Designing a nanobody against DnaA

The target is the chromosomal replication initiator DnaA from Sphingopyxis: MTASPLDPRQLARDADAPLAVVRFLFAAAEDDPTLVRLIRGGALDQETVKLRRAIILVSKLHAYASLPQIGRALNRDHSSIQRSLNEAIQMLVEDASFRALCRQIVQTCARFRSAA

The starting nanobody, numbered sequentially along its chain: QVQLVESGGGVVQTGDSLMLSCTVSGHISNIPEAGWFRQTPRKQREFVAAIHVPTDFPIYGNSVKGRFTVSRDNAKNMVYLRMNSLKPEDTAVYFCAVTDASSGRYSLFLDFNYWGQGTQVTVSS

A model of the two together, with the target as the first chain:
């Protein structure tokens, strides 16, 4: 199977995942399809793990997504998402650069929602 | 303007429980995030707990995880911190803090803009 270029709307449909979560994924990956695939895959390097944790946390808090919904967007089961969420909460408390990453992801995606 | 008033502090013994309350008043319609911090005289302010109000999702500092519970009552604009199994190391001035929906829809993750004056908790051996 040849891979198609990644599109957030198509990925959300294919994964049966909330578009908002998939848009956080693409924001974290800076729209780089290689990085989207790494985040959804098994990569364990420090930077990919940090991005994955940020996506999970902002999806829970700002997309109001369930753990299974986030898991479908990230190609992971919900128990894996729960463990990563617990780790993300610890990083949020302890690491200012992680807090800045989470804010940046949310701010990047704000243009896709109605302004109030 | 928004005002926060903490109550429920006091002197207790190691192992005791205590509940702190924070009353939020003023021109505020929704509280997206509320939290608790603590400070001793010679240390930086330490994060204790926070709650993301729309999802009822709590976040705890490592030193209090499993012992403290943050909660809220939106009808009364109240935020609570239940503290169980208190230790002398928990002795501090406890501050509540909130973000306000009018501060922006992008309020994230411990970016509180209103703070109370604090309430003293002292845990004796």
């Amino acid at each position: 199977m040849t891979a198609s270029p990644l599109d957030p709307r198509q990925l959300a449909r294919d994964a049966d995942a909330p578009l908002a979560v998939v848009r956080f994924l693409f924001a974290a990956a800076e729209d780089d399809p290689t990085l989207v695939r790494l985040i959804r895959g098994g990569a364990l390097d420090q930077e990919t793990v940090k991005l994955r944790r940020a996506i999970i946390l902002v999806s829970k808090l700002h997309a109001y997504a369930s753990l299974p919904q986030i898991g479908r967007a990230l190609n992971r089961d919900h128990s894996s998402i729960q463990r990563s969420l617990n780790e993300a909460i610890q990083m949020l408390v302890e690491d200012a650069s992680f807090r800045a990453l989470c804010r940046q992801i949310v701010q990047t995606c704000a243009r896709f929602r109605s302004a109030a | 303007q928004v005002q926060l008033v903490e109550s429920g502090g006091g002197v207790v013994q190691t192992g005791d429980s205590l509940m702190l309350s924070c009353t939020v008043s003023g021109h505020i319609s929704n509280i997206p995030e509320a939290g608790w911090f603590r400070q001793t005289p010679r240390k930086q302010r330490e994060f204790v707990a926070a709650i993301h109000v729309p999802t009822d999702f709590p976040i705890y500092g490592n030193s209090v995880k499993g012992r403290f519970t943050v909660s809220r009552d939106n009808a009364k604009n109240m935020v609570y911190l239940r503290m169980n199994s208190l230790k002398p190391e928990d002795t501090a001035v406890y501050f509540c803090a909130v973000t306000d929906a009018s501060s922006g829809r992008y309020s994230l993750f411990l970016d509180f803009n209103y703070w109370g004056q604090g309430t003293q908790v002292t845990v004796s051996s």

Every structure and binding outcome here is computed rather than measured.

Are L108M and D111E likely to reinforce the interaction, given that binder L108 packs against target R103 and binder D111 forms a salt bridge with it? No, predicted binding is left as is, and the starting design remains the baseline. Methionine rests on target L61 and H62 instead, while glutamate keeps the salt bridge, suggesting room for a longer acid.

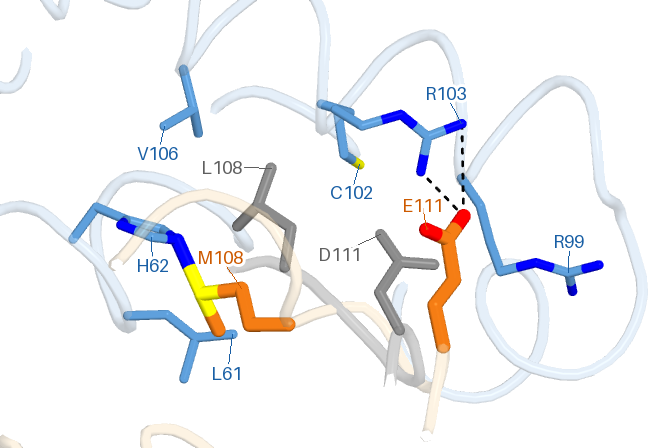
L108M and D111E near target L61, H62 and R103, with old side chains gray, new ones orange and target residues blue. Each close-up shows one of several predicted models, with close polar atoms joined by dashes; a bond that most other predictions lack is treated as absent in the text.

Binder F57, in CDR2, lies against target K60, L61, L85 and I89, while binder R105 has no steady contact. Do F57D and R105K compromise binding? Yes, predicted binding suffers, so the baseline stays. No reliable pose emerges, plausibly because aspartate puts a charge on a largely hydrophobic patch, though R105K may contribute.

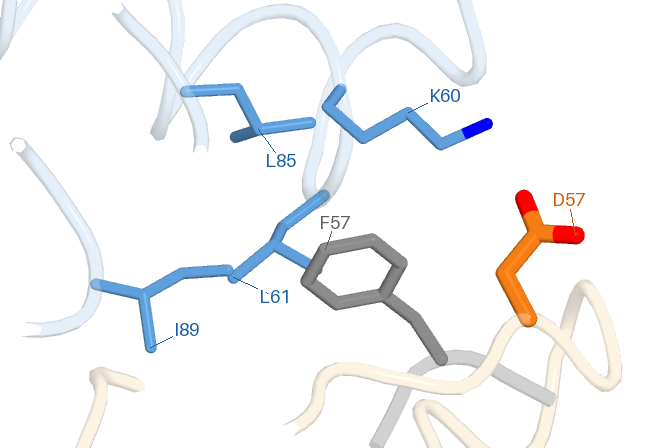
F57D with target K60, L61, L85 and I89.

Binder I59 touches target I89, and binder Y106 touches target A110. I59V with Y106L: keep or toss? Either, as predicted binding is unaffected; the baseline stands. Valine still reaches target I89 and leucine settles on target V106, apparently trading like for like.

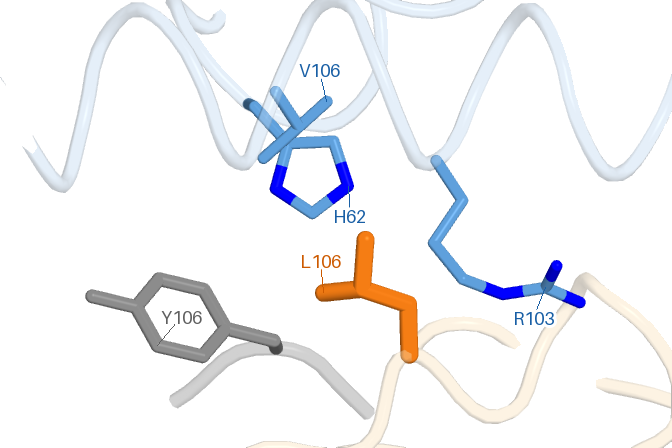
Y106L near target H62, R103 and V106, with the old binder laid onto the new pose.

Binder L108 rests on target R103, and binder F109 on target L61, L92 and C102. Are L108G and F109I likely to reinforce the interaction? No, it is likely unchanged, as is the baseline. Glycine makes little contact, and isoleucine meets target L92, C102 and R103. New backbone hydrogen bonds to R103 may offset the loss of its salt bridge with binder D111.

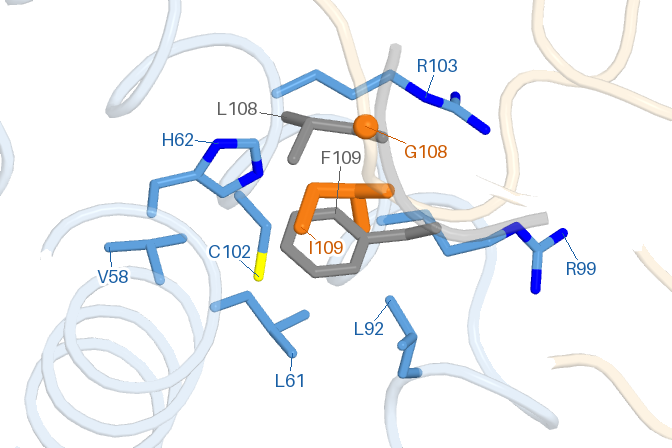
F109I and L108G near target L61, L92, C102 and R103.

Do Y106D and F109W compromise binding by replacing the binder rings on target A110 and on target L61, L92 and C102, respectively? No, predicted binding is intact, and the baseline stays. Aspartate forms a salt bridge with target R113, and tryptophan spans target V58, H62, L92, C102, R103 and V106. These extra contacts bring no evident gain.

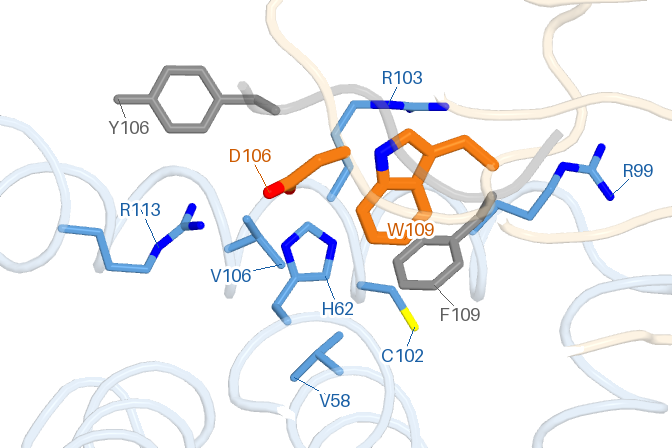
F109W and Y106D near target V58, H62, C102 and R113.

Binder P54 sits against target Y64, and binder L108 against target R103. P54I with L108N: keep or toss? Toss; predicted binding worsens sharply, with no dependable pose. Losing proline's rigidity or adding a polar amide could be responsible, but the two effects cannot be separated.

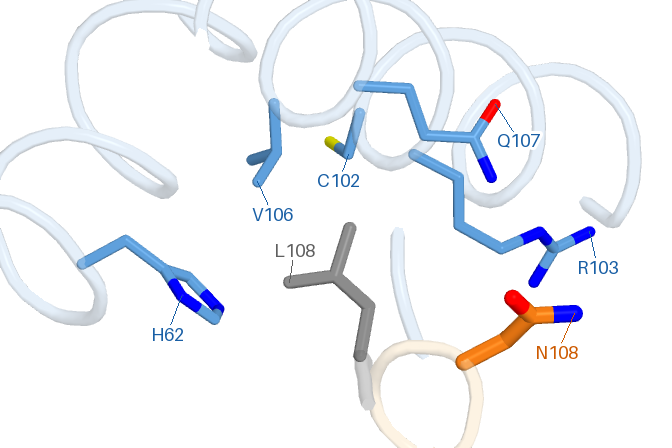
L108N near target H62, R103 and V106, with the variant laid onto the earlier pose.

Is the interaction likely to be reinforced by I59V and Y106F, at the binder residues touching target I89 and A110? No, it is likely left as is, and the baseline holds. Valine again reaches target I89, while phenylalanine only grazes target H62, so the A110 contact seems dispensable.

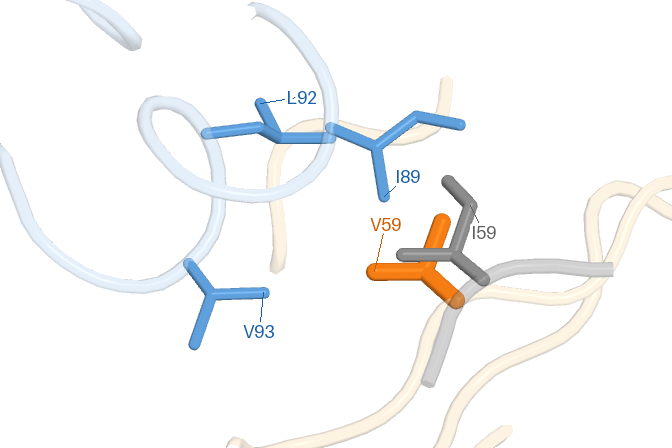
I59V with target I89, L92 and V93.

Binder P54 contacts target Y64, and binder F109 contacts target L61, L92 and C102. Do P54T and F109L compromise binding? No, it is predicted to hold, leaving the baseline in place. Threonine still meets Y64, so proline appears replaceable. Leucine retains only C102, suggesting that this design tolerates several hydrophobic shapes at binder position 109.

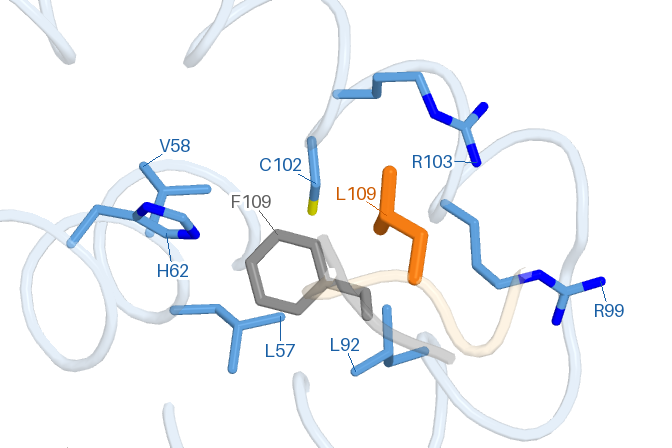
F109L near target L92, C102 and R103.

Binder F57 covers target K60, L61, L85 and I89, and binder D111 pairs with target R103. F57R with D111E: keep or toss? Toss; predicted binding falls steeply, and no trustworthy pose remains. Since D111E was tolerated earlier, arginine is the likelier cause, bringing positive charge beside target K60 and its hydrophobic neighbors.

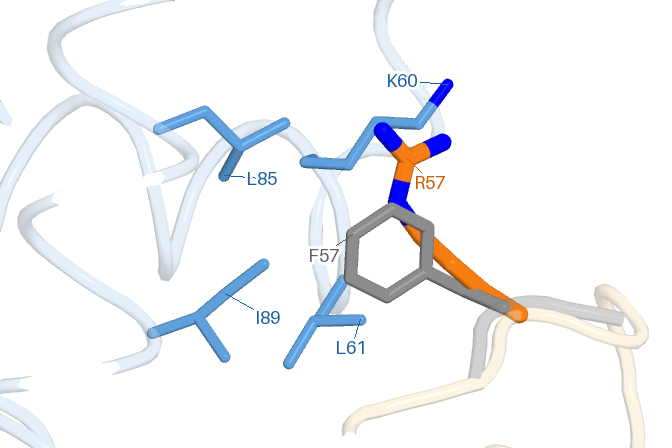
F57R near target K60, L61, L85 and I89, with the variant laid onto the earlier pose.

Are L108T and D111N likely to reinforce the interaction, replacing the binder's packing contact and salt bridge with target R103? Yes, the predicted gain is large, and this becomes the baseline. Threonine hydrogen-bonds to target H62, and asparagine lies against R103. Binder residues 108 and 109 both form backbone hydrogen bonds to R103, and binder L110 meets target L92. CDR3 seems better seated, though neither substitution can claim sole credit.

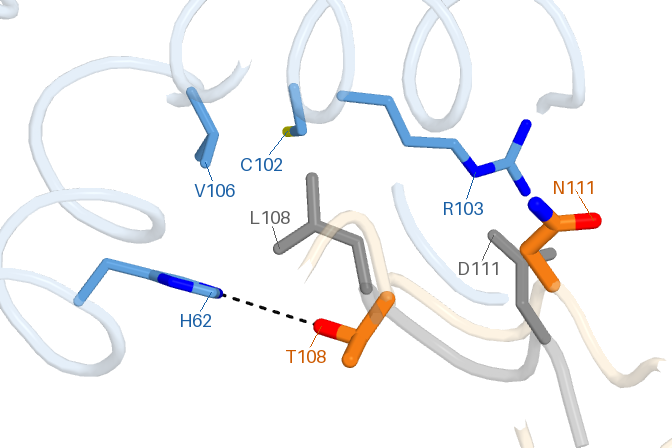
L108T and D111N near target H62, C102, R103 and V106.

Binder T99 has no steady contact, while binder T108 hydrogen-bonds to target H62 and, through the backbone, to target R103. Do T99D and T108G compromise binding? They don't; they are predicted to strengthen it, and both join the baseline. Glycine keeps only the backbone bond, aspartate makes no lasting contact, and binder L110 gains target V93. The contacts explain little, although glycine may let the loop settle more comfortably.

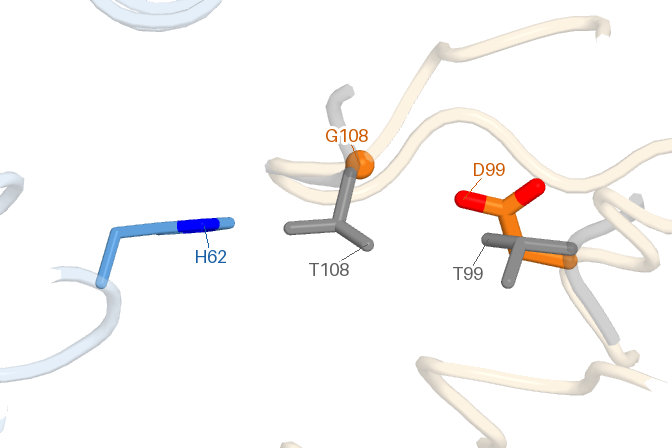
T108G and T99D, with target H62.

Binder S107 and G108 each make a backbone hydrogen bond to target R103. S107P with G108K: keep or toss? Toss; predicted binding is far weaker. Lysine keeps its bond, but proline loses its own and merely brushes target L61 and H62. Binder F109 leaves target L57 and H62 for L61, suggesting that added stiffness or bulk shifts the loop.

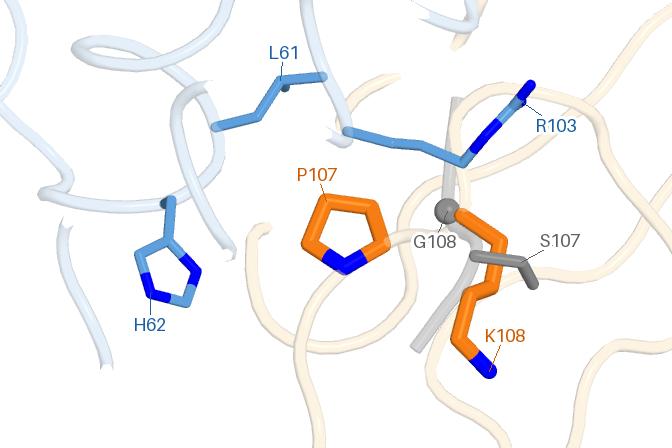
S107P and G108K near target L61, H62 and R103, with the old binder laid onto the new pose.

Binder I59 now only skims target I89, L92 and V93, and binder S107 has its backbone bond to target R103. Are I59Y and S107Q likely to reinforce the interaction? No, it is likely undermined badly, so the baseline stays. Tyrosine packs against I89 and L92, but glutamine scarcely reaches R103. The lost bond may matter, or either larger side chain may fit poorly.

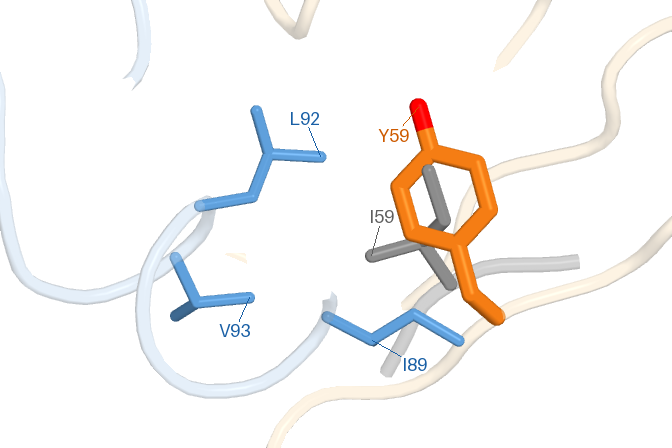
I59Y with target I89, L92 and V93.

Binder Y106 now hydrogen-bonds to target H62 and packs against it and target V106, while binder N111 rests on target R103. Do Y106P and N111D compromise binding? They don't; predicted binding strengthens, giving a new baseline. Proline nestles against target R103, V106 and Q107, and aspartate restores the salt bridge. Together these may outweigh the lost backbone bonds from binder residues 108 and 109, and the approach of binder R105 to the like-charged R103.

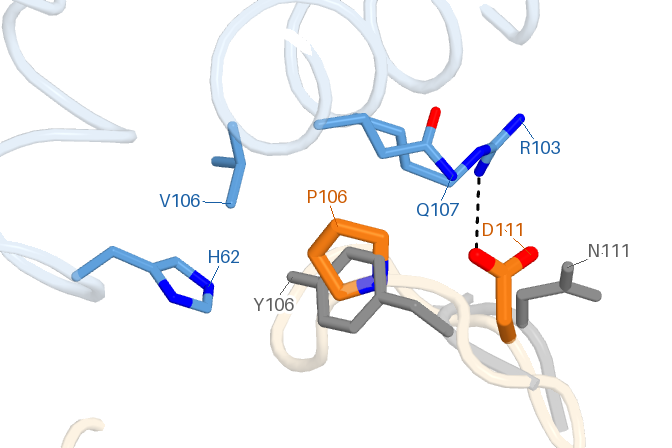
Y106P and N111D near target H62, R103, V106 and Q107, with the old binder laid onto the new pose.

Binder I59 contacts target I89, and binder P106 contacts target R103, V106 and Q107. I59Y with P106A: keep or toss? Toss; predicted binding worsens. Tyrosine adds target L92, but alanine retains only target V106. Reduced packing may be the cost, although I59Y has now appeared in two weaker designs.

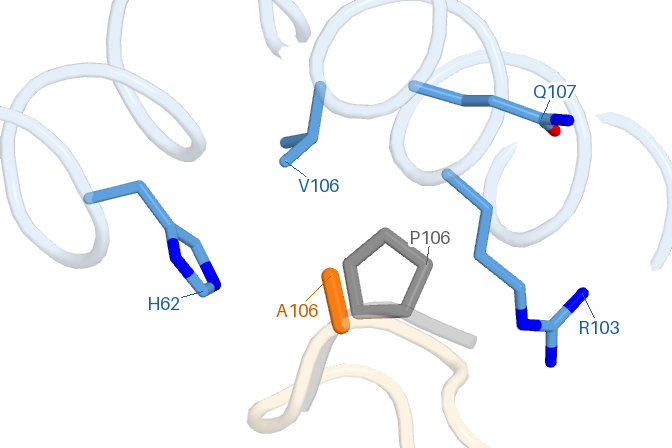
P106A with target H62, R103, V106 and Q107.

Binder P106 sits on target R103, V106 and Q107, while binder G108 lightly touches target L61 and L92. Are P106W and G108R likely to reinforce the interaction? No, it is likely much weakened, and the baseline stands. Tryptophan reaches target F24, H62, V106 and A110, and arginine makes a backbone bond to target R103, but binder F109 loses target L57. The added bulk may displace the loop.

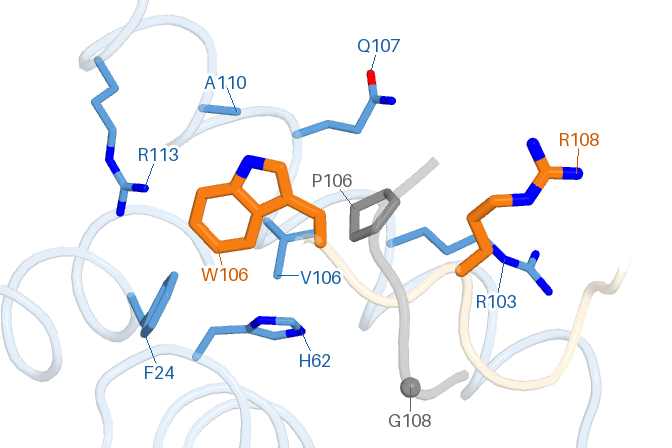
P106W and G108R near target F24, H62, R103, V106 and A110.

Binder S107 now has a backbone hydrogen bond to target H62, and binder G108 grazes target L61 and L92. Do S107P and G108S compromise binding? Yes, severely by prediction, so neither is kept. Proline packs on target H62 and V106 without that bond, and binder P106 leaves target R103. Serine's backbone bond to R103 and a new salt bridge from binder D111 to target R99 apparently cannot compensate.

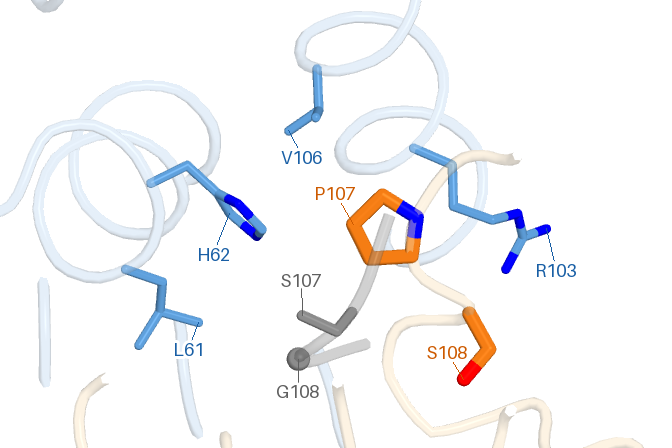
S107P and G108S near target L61, H62, R103 and V106.

The best design overall carries T99D, Y106P and L108G, with D111 restored, and is predicted to bind far better than the start: QVQLVESGGGVVQTGDSLMLSCTVSGHISNIPEAGWFRQTPRKQREFVAAIHVPTDFPIYGNSVKGRFTVSRDNAKNMVYLRMNSLKPEDTAVYFCAVDDASSGRPSGFLDFNYWGQGTQVTVSS

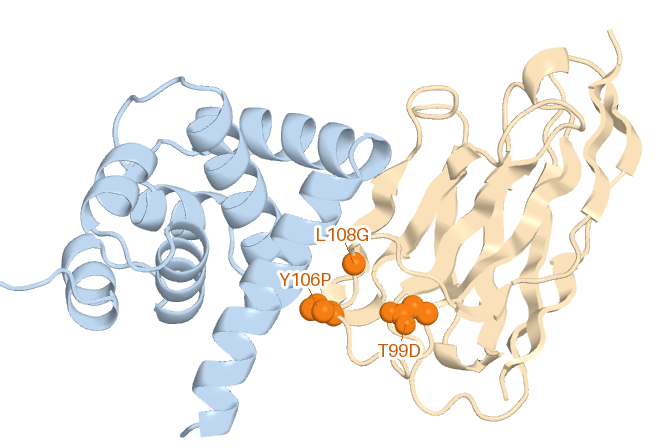
The final complex, with the target pale blue, the binder pale orange and side chains that differ from the start as orange spheres.

The predictions favor hydrophobic coverage of the target's helices. Binder F57 covers target K60, L61 and I89, supported by binder P54 and T55 on target Y64, a modest aliphatic residue at binder position 59 on target I89, and binder F47 on target V93. Binder F109 fills the patch around target L57, V58, L61, L92 and C102, with binder L110 beside it on target L92 and R99.

Around target H62 and R103, the predictions favor a compact CDR3 with proline at 106, serine at 107, glycine at 108 and aspartate at 111, although the largest gain came with threonine at 108 and asparagine at 111. They discourage a charge at binder position 57, tyrosine at 59, replacing S107, and long basic side chains at 108. Because every trial pairs two substitutions, these preferences remain inferences.